Mutating a nanobody against a YCII-related domain-containing protein

A lone tryptophan on a loop marked the edge of an otherwise largely helical site on this YCII-related domain-containing protein. Along the helical stretch, alanines and leucines were interspersed with charged and polar residues. The binder was a nanobody of 119 residues. Nothing was tested in the laboratory: all structures and effects on binding were computed.

Target sequence: MRYIVRFHDRPDTAALRHEVLAAHLAWLEQHRDQVLVAGSLWPEAAERAEGGLWIVEADSEAAIRDWMQTDPFWTCGLRASVEIFRWRKAFPERNVAV

Starting nanobody: QVKLQESGGGLVQPGGSLRLSCASSVPITSFLAMGWYRQAPGKQRELVAGIESNGGIAYADSVKGRFTISRDDAKNTVFLQMNSLTTEDTAVYYCNAPRLAGGRIQEYWGQGTQVTVSS

The two are predicted to dock like this:
């Protein structure tokens, strides 16, 4: 089942984020079968990321909440909150490389 | 073999400016990010400024508004423009760049360049 996972970051964490980024990207690589797409969210005029977005394949929201807790961005305290939604393509046969 | 080489350090008076360069022997687009760290005598090494491959920038609070990190991908070089220097900026400045290879982090460091701010 496909999910969107949207993270909101705590303020004043740009240095923390930079220091943890490599560990986070290594974690994403290890979880590439679950986290199919990952990226940072940038308000239009922002000079830094203020959140993250994943497209996830998982059995349930509870499963996502269980394994995401080992993510270095989560364990270091960068993320203030997370929202998880089931997600469906409007055009099921359309595939776009992101 | 990946090699990072800093340059541009030296002695400068308070209020002065310096520009540090970090030249890479490989394309800097191959790194996850690049950063400048500094270590003063008796202190732990700290992040000064970082730039991600996607353009994200981070600054330590103590340097915001005074320092600017930038990159030139064609020259495989990252820069740190340091303005309004104070004696508290005296440190060895190191270039750092992590890369992901085979699911593992490989970190590369330059040898460092001394910055001394003194009357």
């Amino acid at each position: 089942m496909r999910y969107i996972v949207r993270f909101h970051d705590r303020p004043d964490t740009a240095a923390l984020r930079h220091e943890v980024l490599a560990a986070h990207l290594a974690w994403l690589e290890q979880h590439r079968d679950q986290v199919l797409v990952a990226g940072s969210l940038w308000p239009e005029a922002a000079e830094r990321a203020e959140g993250g977005l994943w497209i996830v394949e998982a059995d349930s929201e509870a499963a996502i909440r269980d394994w995401m807790q080992t993510d270095p961005f989560w364990t270091c305290g960068l993320r203030a909150s997370v929202e998880i939604f089931r997600w469906r393509k409007a055009f099921p046969e359309r595939n776009v490389a992101v | 073999q990946v090699k990072l080489q800093e340059s541009g350090g030296g002695l400068v008076q308070p209020g002065g400016s310096l520009r540090l360069s970090c030249a890479s022997s490989v394309p800097i687009t191959s790194f996850l990010a690049m950063g400048w760290y500094r270590q003063a005598p008796g202190k732990q090494r700290e992040l000064v400024a970082g730039i991600e491959s996607n353009g994200g920038i981070a600054y330590a609070d103590s340097v915001k508004g005074r320092f600017t990190i930038s990159r030139d991908d064609a020259k495989n070089t990252v820069f740190l423009q340091m303005n309004s220097l104070t004696t508290e900026d005296t440190a060895v400045y190191y270039c750092n760049a992590p890369r992901l290879a085979g699911g593992r982090i490989q970190e590369y460091w330059g040898q460092g360049t001394q910055v001394t701010v003194s009357s």

Numbering runs sequentially along each chain, without an antibody scheme, and residues belong to the nanobody unless assigned to the target. In the starting model, Glu52 of CDR2 formed a salt bridge with target Arg17, and framework Leu47 lay against target Ala15, His18 and Glu19. CDR1 and CDR3 covered the target from Ala22 to Ala26. Each mutant was compared with the reference, the best design up to that point, initially the starting nanobody.

Mutant 1. Phenylalanine in place of Leu32 (CDR1), with leucine in place of Ile105 (CDR3), left the ranking about level. The ring kept target Ala22 and Leu25 and reached Leu21, while position 105 gave up target Ala23 and Ala26. Gains and losses in nonpolar packing may have cancelled.

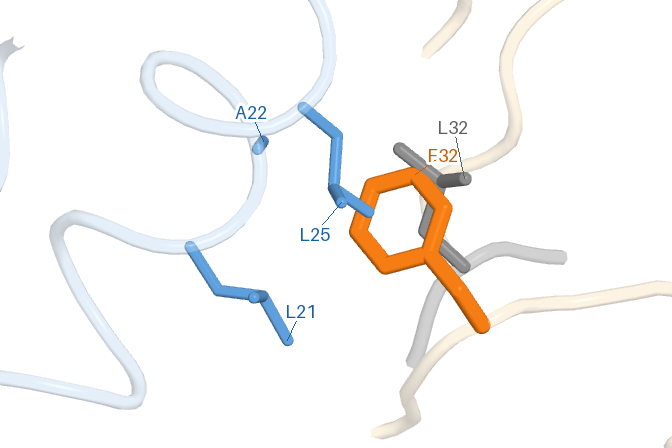
Phenylalanine in place of Leu32 beside target Leu21, Ala22 and Leu25, with the old side chain gray, the new one orange and target residues blue. Dashes in these pictures mark polar contacts in a single prediction; the text goes by what most predictions agree on, which may be fewer bonds.

Mutant 2. Aspartate in place of Glu52 and isoleucine in place of Gly56, both in CDR2, ranked worse. The shorter acid retained the salt bridge to target Arg17, and the isoleucine settled against target Trp42. These contacts did not explain the decline, and neither mutation could be singled out.

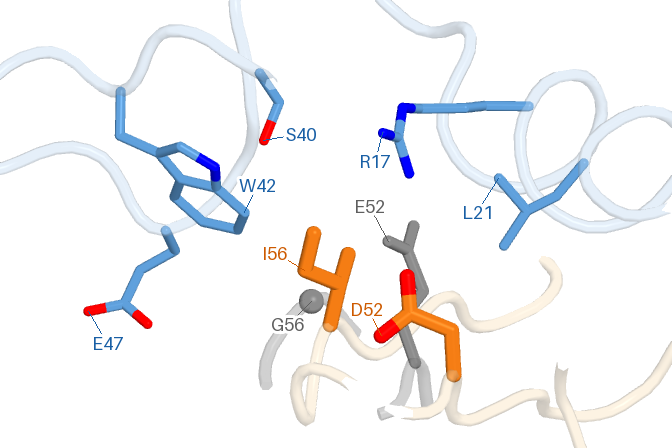
Aspartate 52 and isoleucine 56 with target Arg17, Leu21, Ser40, Trp42 and Glu47.

Mutant 3. Histidine in place of Ala33 (CDR1) and valine in place of Leu100 (CDR3) were predicted to be tolerated. The histidine hydrogen-bonded to target His18, the valine spread across target Ala22, Leu25, Ala26 and Glu29, and the CDR3 backbone bonded to target Glu29 and Gln30. The richer interface earned no advantage, and the reference stayed.

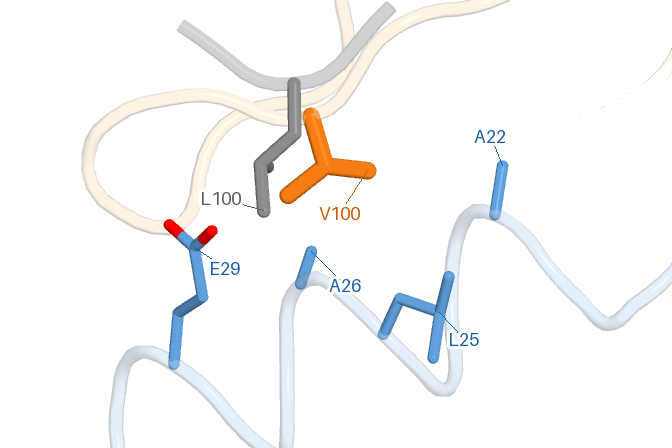
Valine in place of Leu100 with target Ala22, Leu25, Ala26 and Glu29.

Mutant 4. Proline in place of Gly55 in CDR2 made no appreciable difference to the ranking. Both residues only grazed target Trp42, and the loop apparently accommodated the stiffer backbone.

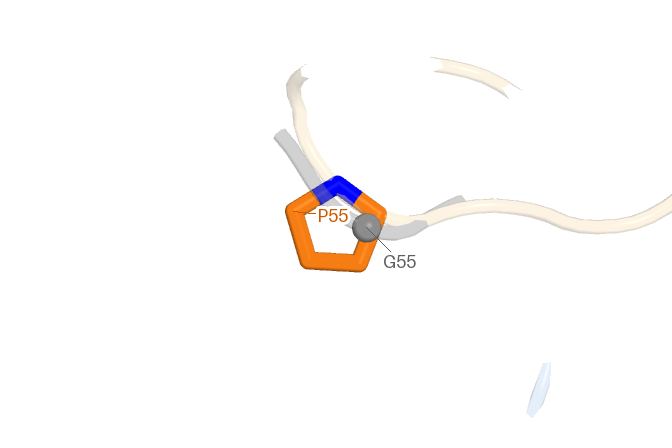
Proline in place of Gly55, with no target residue near enough to draw.

Mutant 5. With glutamine in place of Ala58 in CDR2, the design ranked worse. Either side chain rested on target Ala14. A long polar group probably suited this small nonpolar contact less well than a methyl group did.

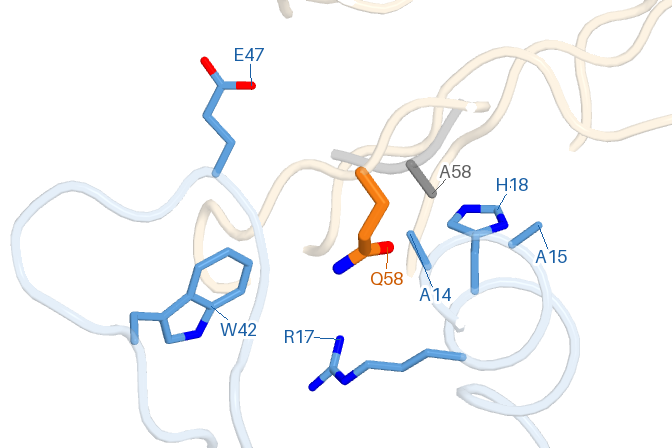
Glutamine in place of Ala58 near target Ala14, Ala15, Arg17 and His18.

Mutant 6. Tyrosine in place of Leu32 was predicted to be damaging. It touched target Leu21, Ala22 and Leu25, as phenylalanine had, while Ile105 lost target Ala23. The hydroxyl may have been unwelcome on this nonpolar patch, although the phenylalanine had been accompanied by another mutation.

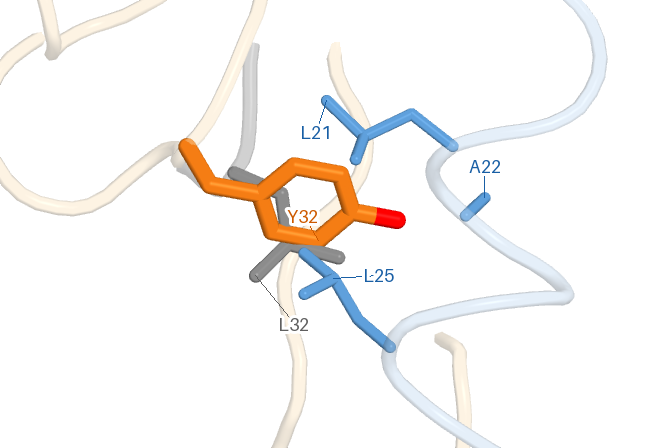
Tyrosine in place of Leu32 with target Leu21, Ala22 and Leu25.

Mutant 7. Tyrosine in place of Glu52 ranked far worse. No reliable binding arrangement was found for it. Glutamate had paired with target Arg17 and leaned on target Leu21, so loss of the charge, the bulk of the ring, or both were plausible causes.

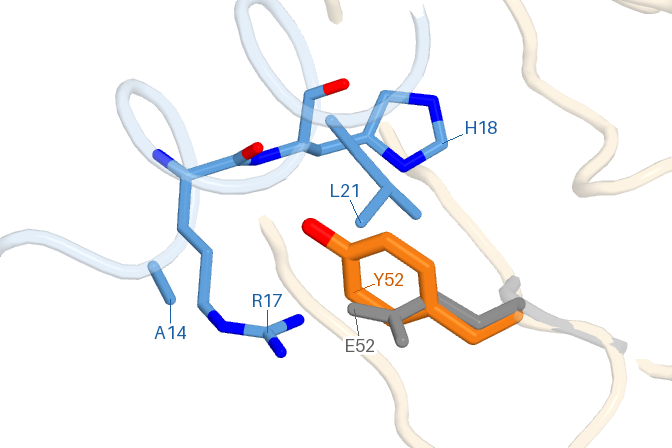
Tyrosine in place of Glu52, superimposed on the earlier design's pose, with target Ala14, Arg17, His18 and Leu21.

Mutant 8. Valine in place of Ala101 and histidine in place of Gly103, both in CDR3, ranked better and became the reference. Where glycine had scarcely met the target, histidine hydrogen-bonded to target Glu29 and packed against it and Arg32. The valine made no stable contact, and Leu32, Leu100 and Ile105 each shed some packing on target alanines. The histidine offered the more visible explanation, but the pair was not separated here.

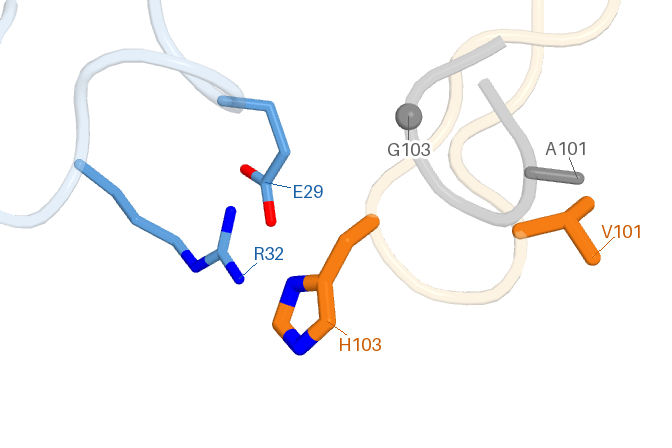
Histidine 103 and valine 101 with target Glu29 and Arg32.

Mutant 9. A worse ranking followed from tryptophan in place of Glu107 in CDR3. The indole lay on target Ala22, just as the glutamate had, so its added bulk apparently found no further surface to cover.

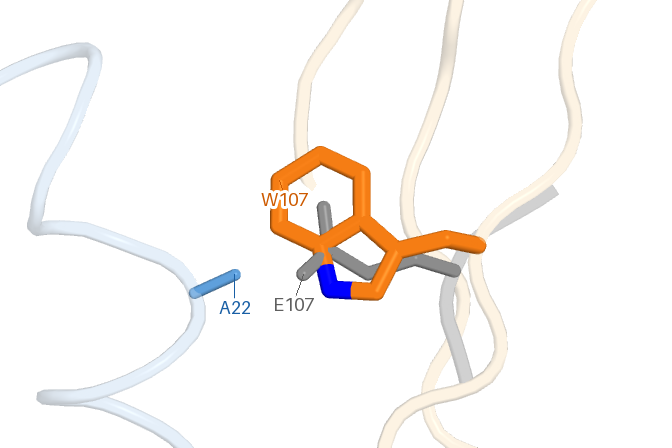
Tryptophan in place of Glu107 beside target Ala22.

Mutant 10. Asparagine in place of His103 was predicted to be damaging. It still touched target Glu29 but lost the hydrogen bond and the packing on target Arg32. This single mutation suggested that the reach and bonding geometry of the imidazole mattered, beyond polarity alone.

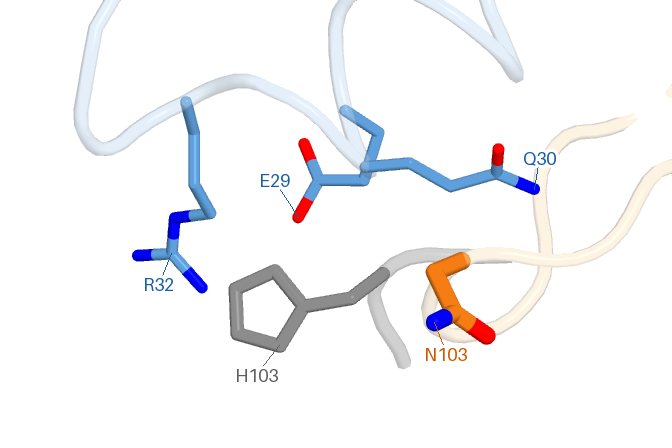
Asparagine in place of His103 with target Glu29, Gln30 and Arg32.

Mutant 11. Valine in place of Gln106 in CDR3 was predicted to be advantageous and was carried forward. Neither residue held a steady contact with the target, so the interface offered no explanation. A branched side chain might have helped to set the shape of the loop.

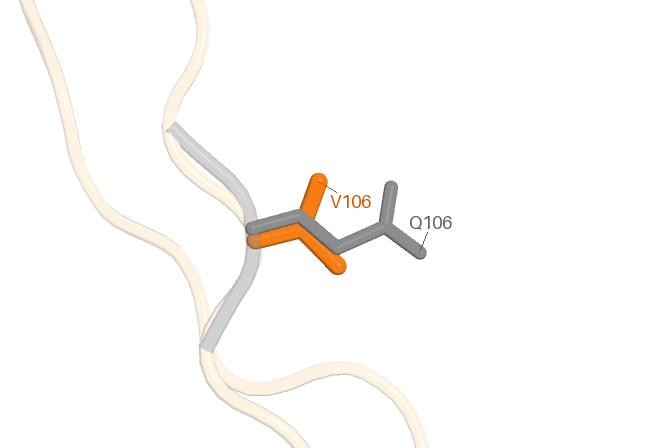
Valine in place of Gln106, with no target residue within drawing distance.

Mutant 12. Aspartate in place of Asn54 (CDR2), together with phenylalanine in place of Pro98 (CDR3), ranked better, giving a new reference. Asparagine had only brushed target Ser40 and Trp42, whereas aspartate hydrogen-bonded to the serine and packed on the tryptophan. The phenyl ring extended proline's contact with target Ala22 to the flanking Leu21 and Leu25, a natural match for a nonpolar group. Glu52 also gained a hydrogen bond to target His18, while Glu107 left target Ala22. Either mutation, or both, could have supplied the benefit.

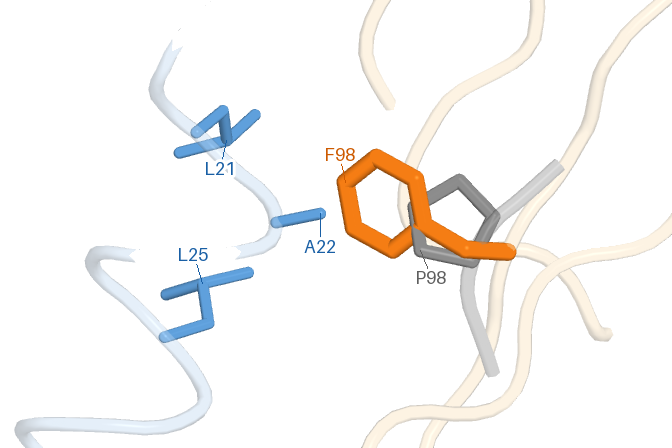
Phenylalanine in place of Pro98 with target Leu21, Ala22 and Leu25.

Mutant 13. Phenylalanine in place of His103 and glutamine in place of Ile105 were predicted to be severely damaging. The phenyl ring could not hydrogen-bond to target Glu29 and traded target Arg32 for Gln30. Glutamine kept target Ala22 but lost Leu25 and Ala26. Each position had arguably received the wrong polarity for its surroundings, and a new salt bridge from Asp54 to target Arg17 did not compensate.

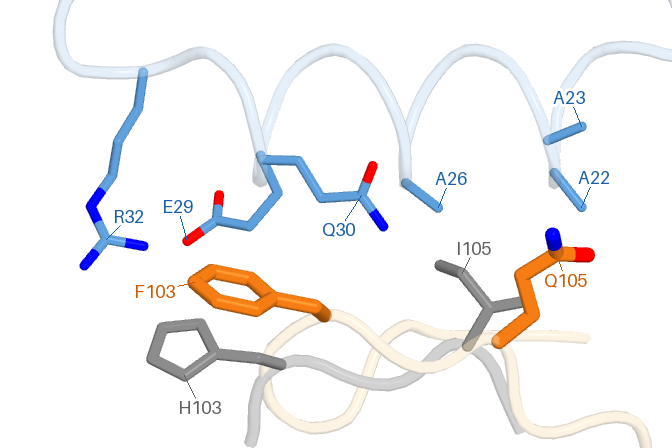
Phenylalanine 103 and glutamine 105, with the old binder superimposed on the new pose, near target Ala22, Ala26, Glu29, Gln30 and Arg32.

Mutant 14. The combination of arginine in place of Leu32 and leucine in place of Gly50 (CDR2) ranked far worse. The complex could not be modelled with confidence. Leu32 had rested on target Leu25, and Gly50 had lain just within reach of target His18. A charge on the nonpolar patch or crowding near the histidine could have been responsible.

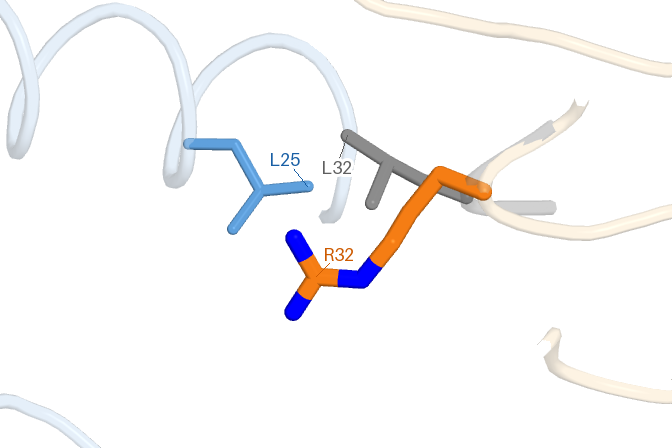
Arginine in place of the nanobody's Leu32, with target Leu25.

Mutant 15. Aspartate in place of Gly35 in CDR1 ranked worse. Glycine had hardly touched target His18, and the acid now hydrogen-bonded to it. However, Glu52 lost its own bond to that histidine, and Asp54 lost its bond to target Ser40. The newcomer seemed to have displaced existing interactions.

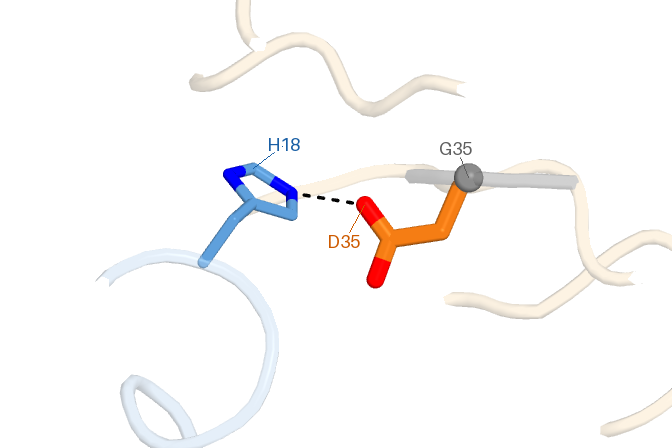
Aspartate in place of Gly35 beside target His18.

Mutant 16. Proline in place of Phe98 and glycine in place of His103 restored two starting residues and ranked far worse. Position 98 withdrew from target Leu21 and Leu25, position 103 lost its hold on target Glu29 and Arg32, and Ile105 also left target Leu25. The result supported the joint value of the two rings without dividing it between them.

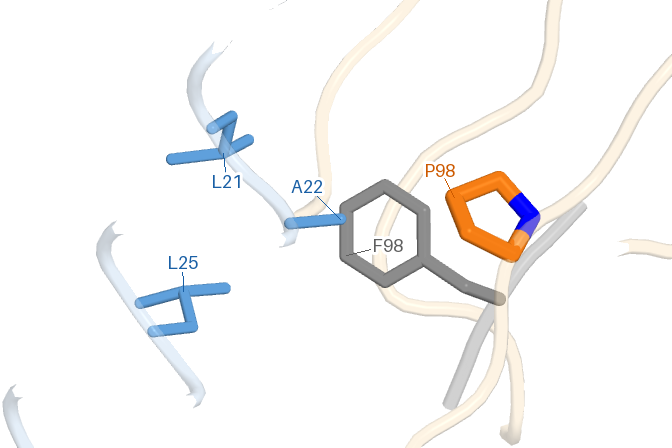
Proline in place of Phe98 with target Leu21, Ala22 and Leu25.

Mutant 17. Lysine in place of Leu100 was predicted to be tolerated, and the reference was unchanged. It preserved the packing on target Glu29 and added a salt bridge to it. The cost of stripping water from the charges may have offset their attraction.

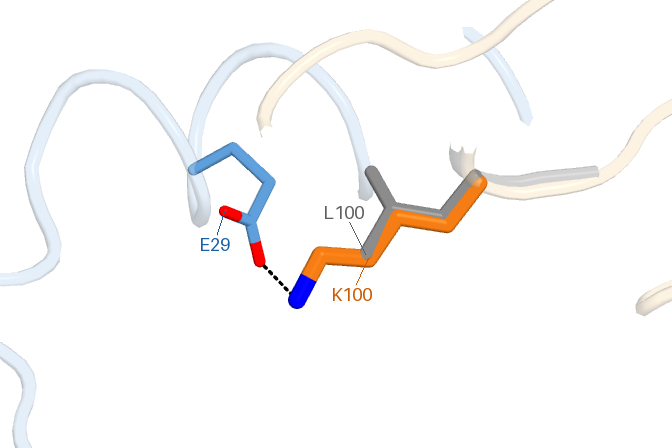
Lysine in place of Leu100 beside target Glu29.

Mutant 18. With arginine in place of Phe98 and proline in place of Ile105, the nanobody ranked worse. Arginine formed a salt bridge with target Glu19 and bonded to the target backbone at His18 and Glu19, but abandoned target Leu21 and Leu25. Proline also lost target Leu25, and His103 lost target Arg32. The new polar contacts apparently could not repay the lost packing.

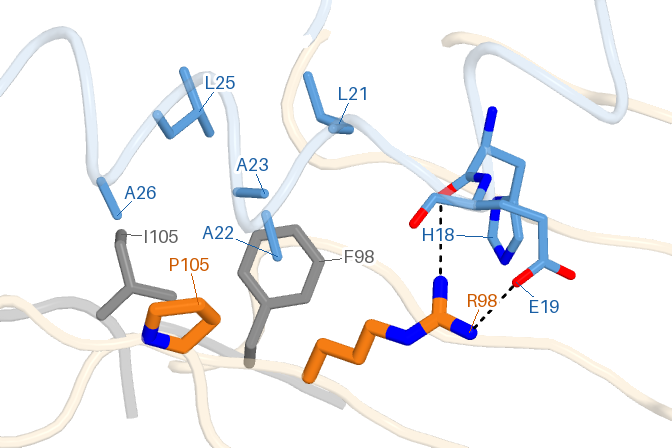
Arginine 98 and proline 105 with target His18, Glu19, Leu21, Ala22, Leu25 and Ala26.

Mutant 19. Leucine in place of Ile105 ranked about the same and was not adopted. It covered the same target residues, Ala22, Leu25 and Ala26, while Asp54 gained a salt bridge to target Arg17. Nonpolar character seemed to matter more here than the position of the branch.

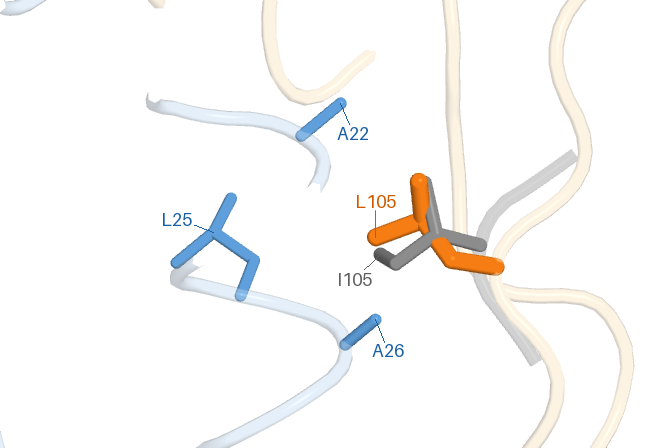
Leucine in place of Ile105 with target Ala22, Leu25 and Ala26.

The best design overall was mutant 12, which carried Asp54, Phe98, Val101, His103 and Val106. It ranked far better than the starting nanobody, and its interface was predicted with confidence.

Final nanobody: QVKLQESGGGLVQPGGSLRLSCASSVPITSFLAMGWYRQAPGKQRELVAGIESDGGIAYADSVKGRFTISRDDAKNTVFLQMNSLTTEDTAVYYCNAFRLVGHRIVEYWGQGTQVTVSS

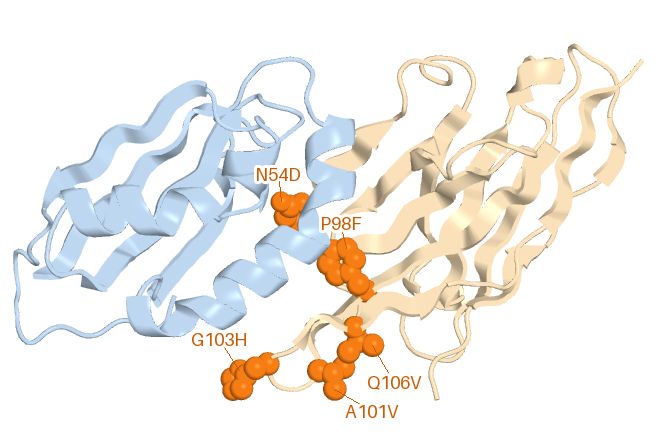
The final complex, with the target pale blue, the nanobody pale orange and the side chains that differ from the start as orange spheres.

The predictions favored a nonpolar centre with specific polar partners at either end. Phe98, Ile105 (or leucine) and Leu32 together covered target Leu21, Ala22, Leu25 and Ala26. At one end, Glu52 supplied an acid for target Arg17 and His18, Asp54 met target Ser40 and Trp42, and the small Ala58 and the retained Leu47 rested on the nearby helix. At the other, His103 supplied a hydrogen-bonding ring for target Glu29 and Arg32. Position 100 accepted leucine or lysine, and valine was preferred to glutamine at 106 despite making no steady contact.

The predictions disfavored tyrosine at 32 or 52, glutamine at 58, asparagine at 103 and tryptophan at 107. Designs that put polar or charged groups on the central patch, or enlarged Gly35 or Gly50 near target His18, also ranked worse, although several carried a second mutation. An extra hydrogen bond or salt bridge was no guarantee of better predicted binding, particularly when existing contacts were given up for it.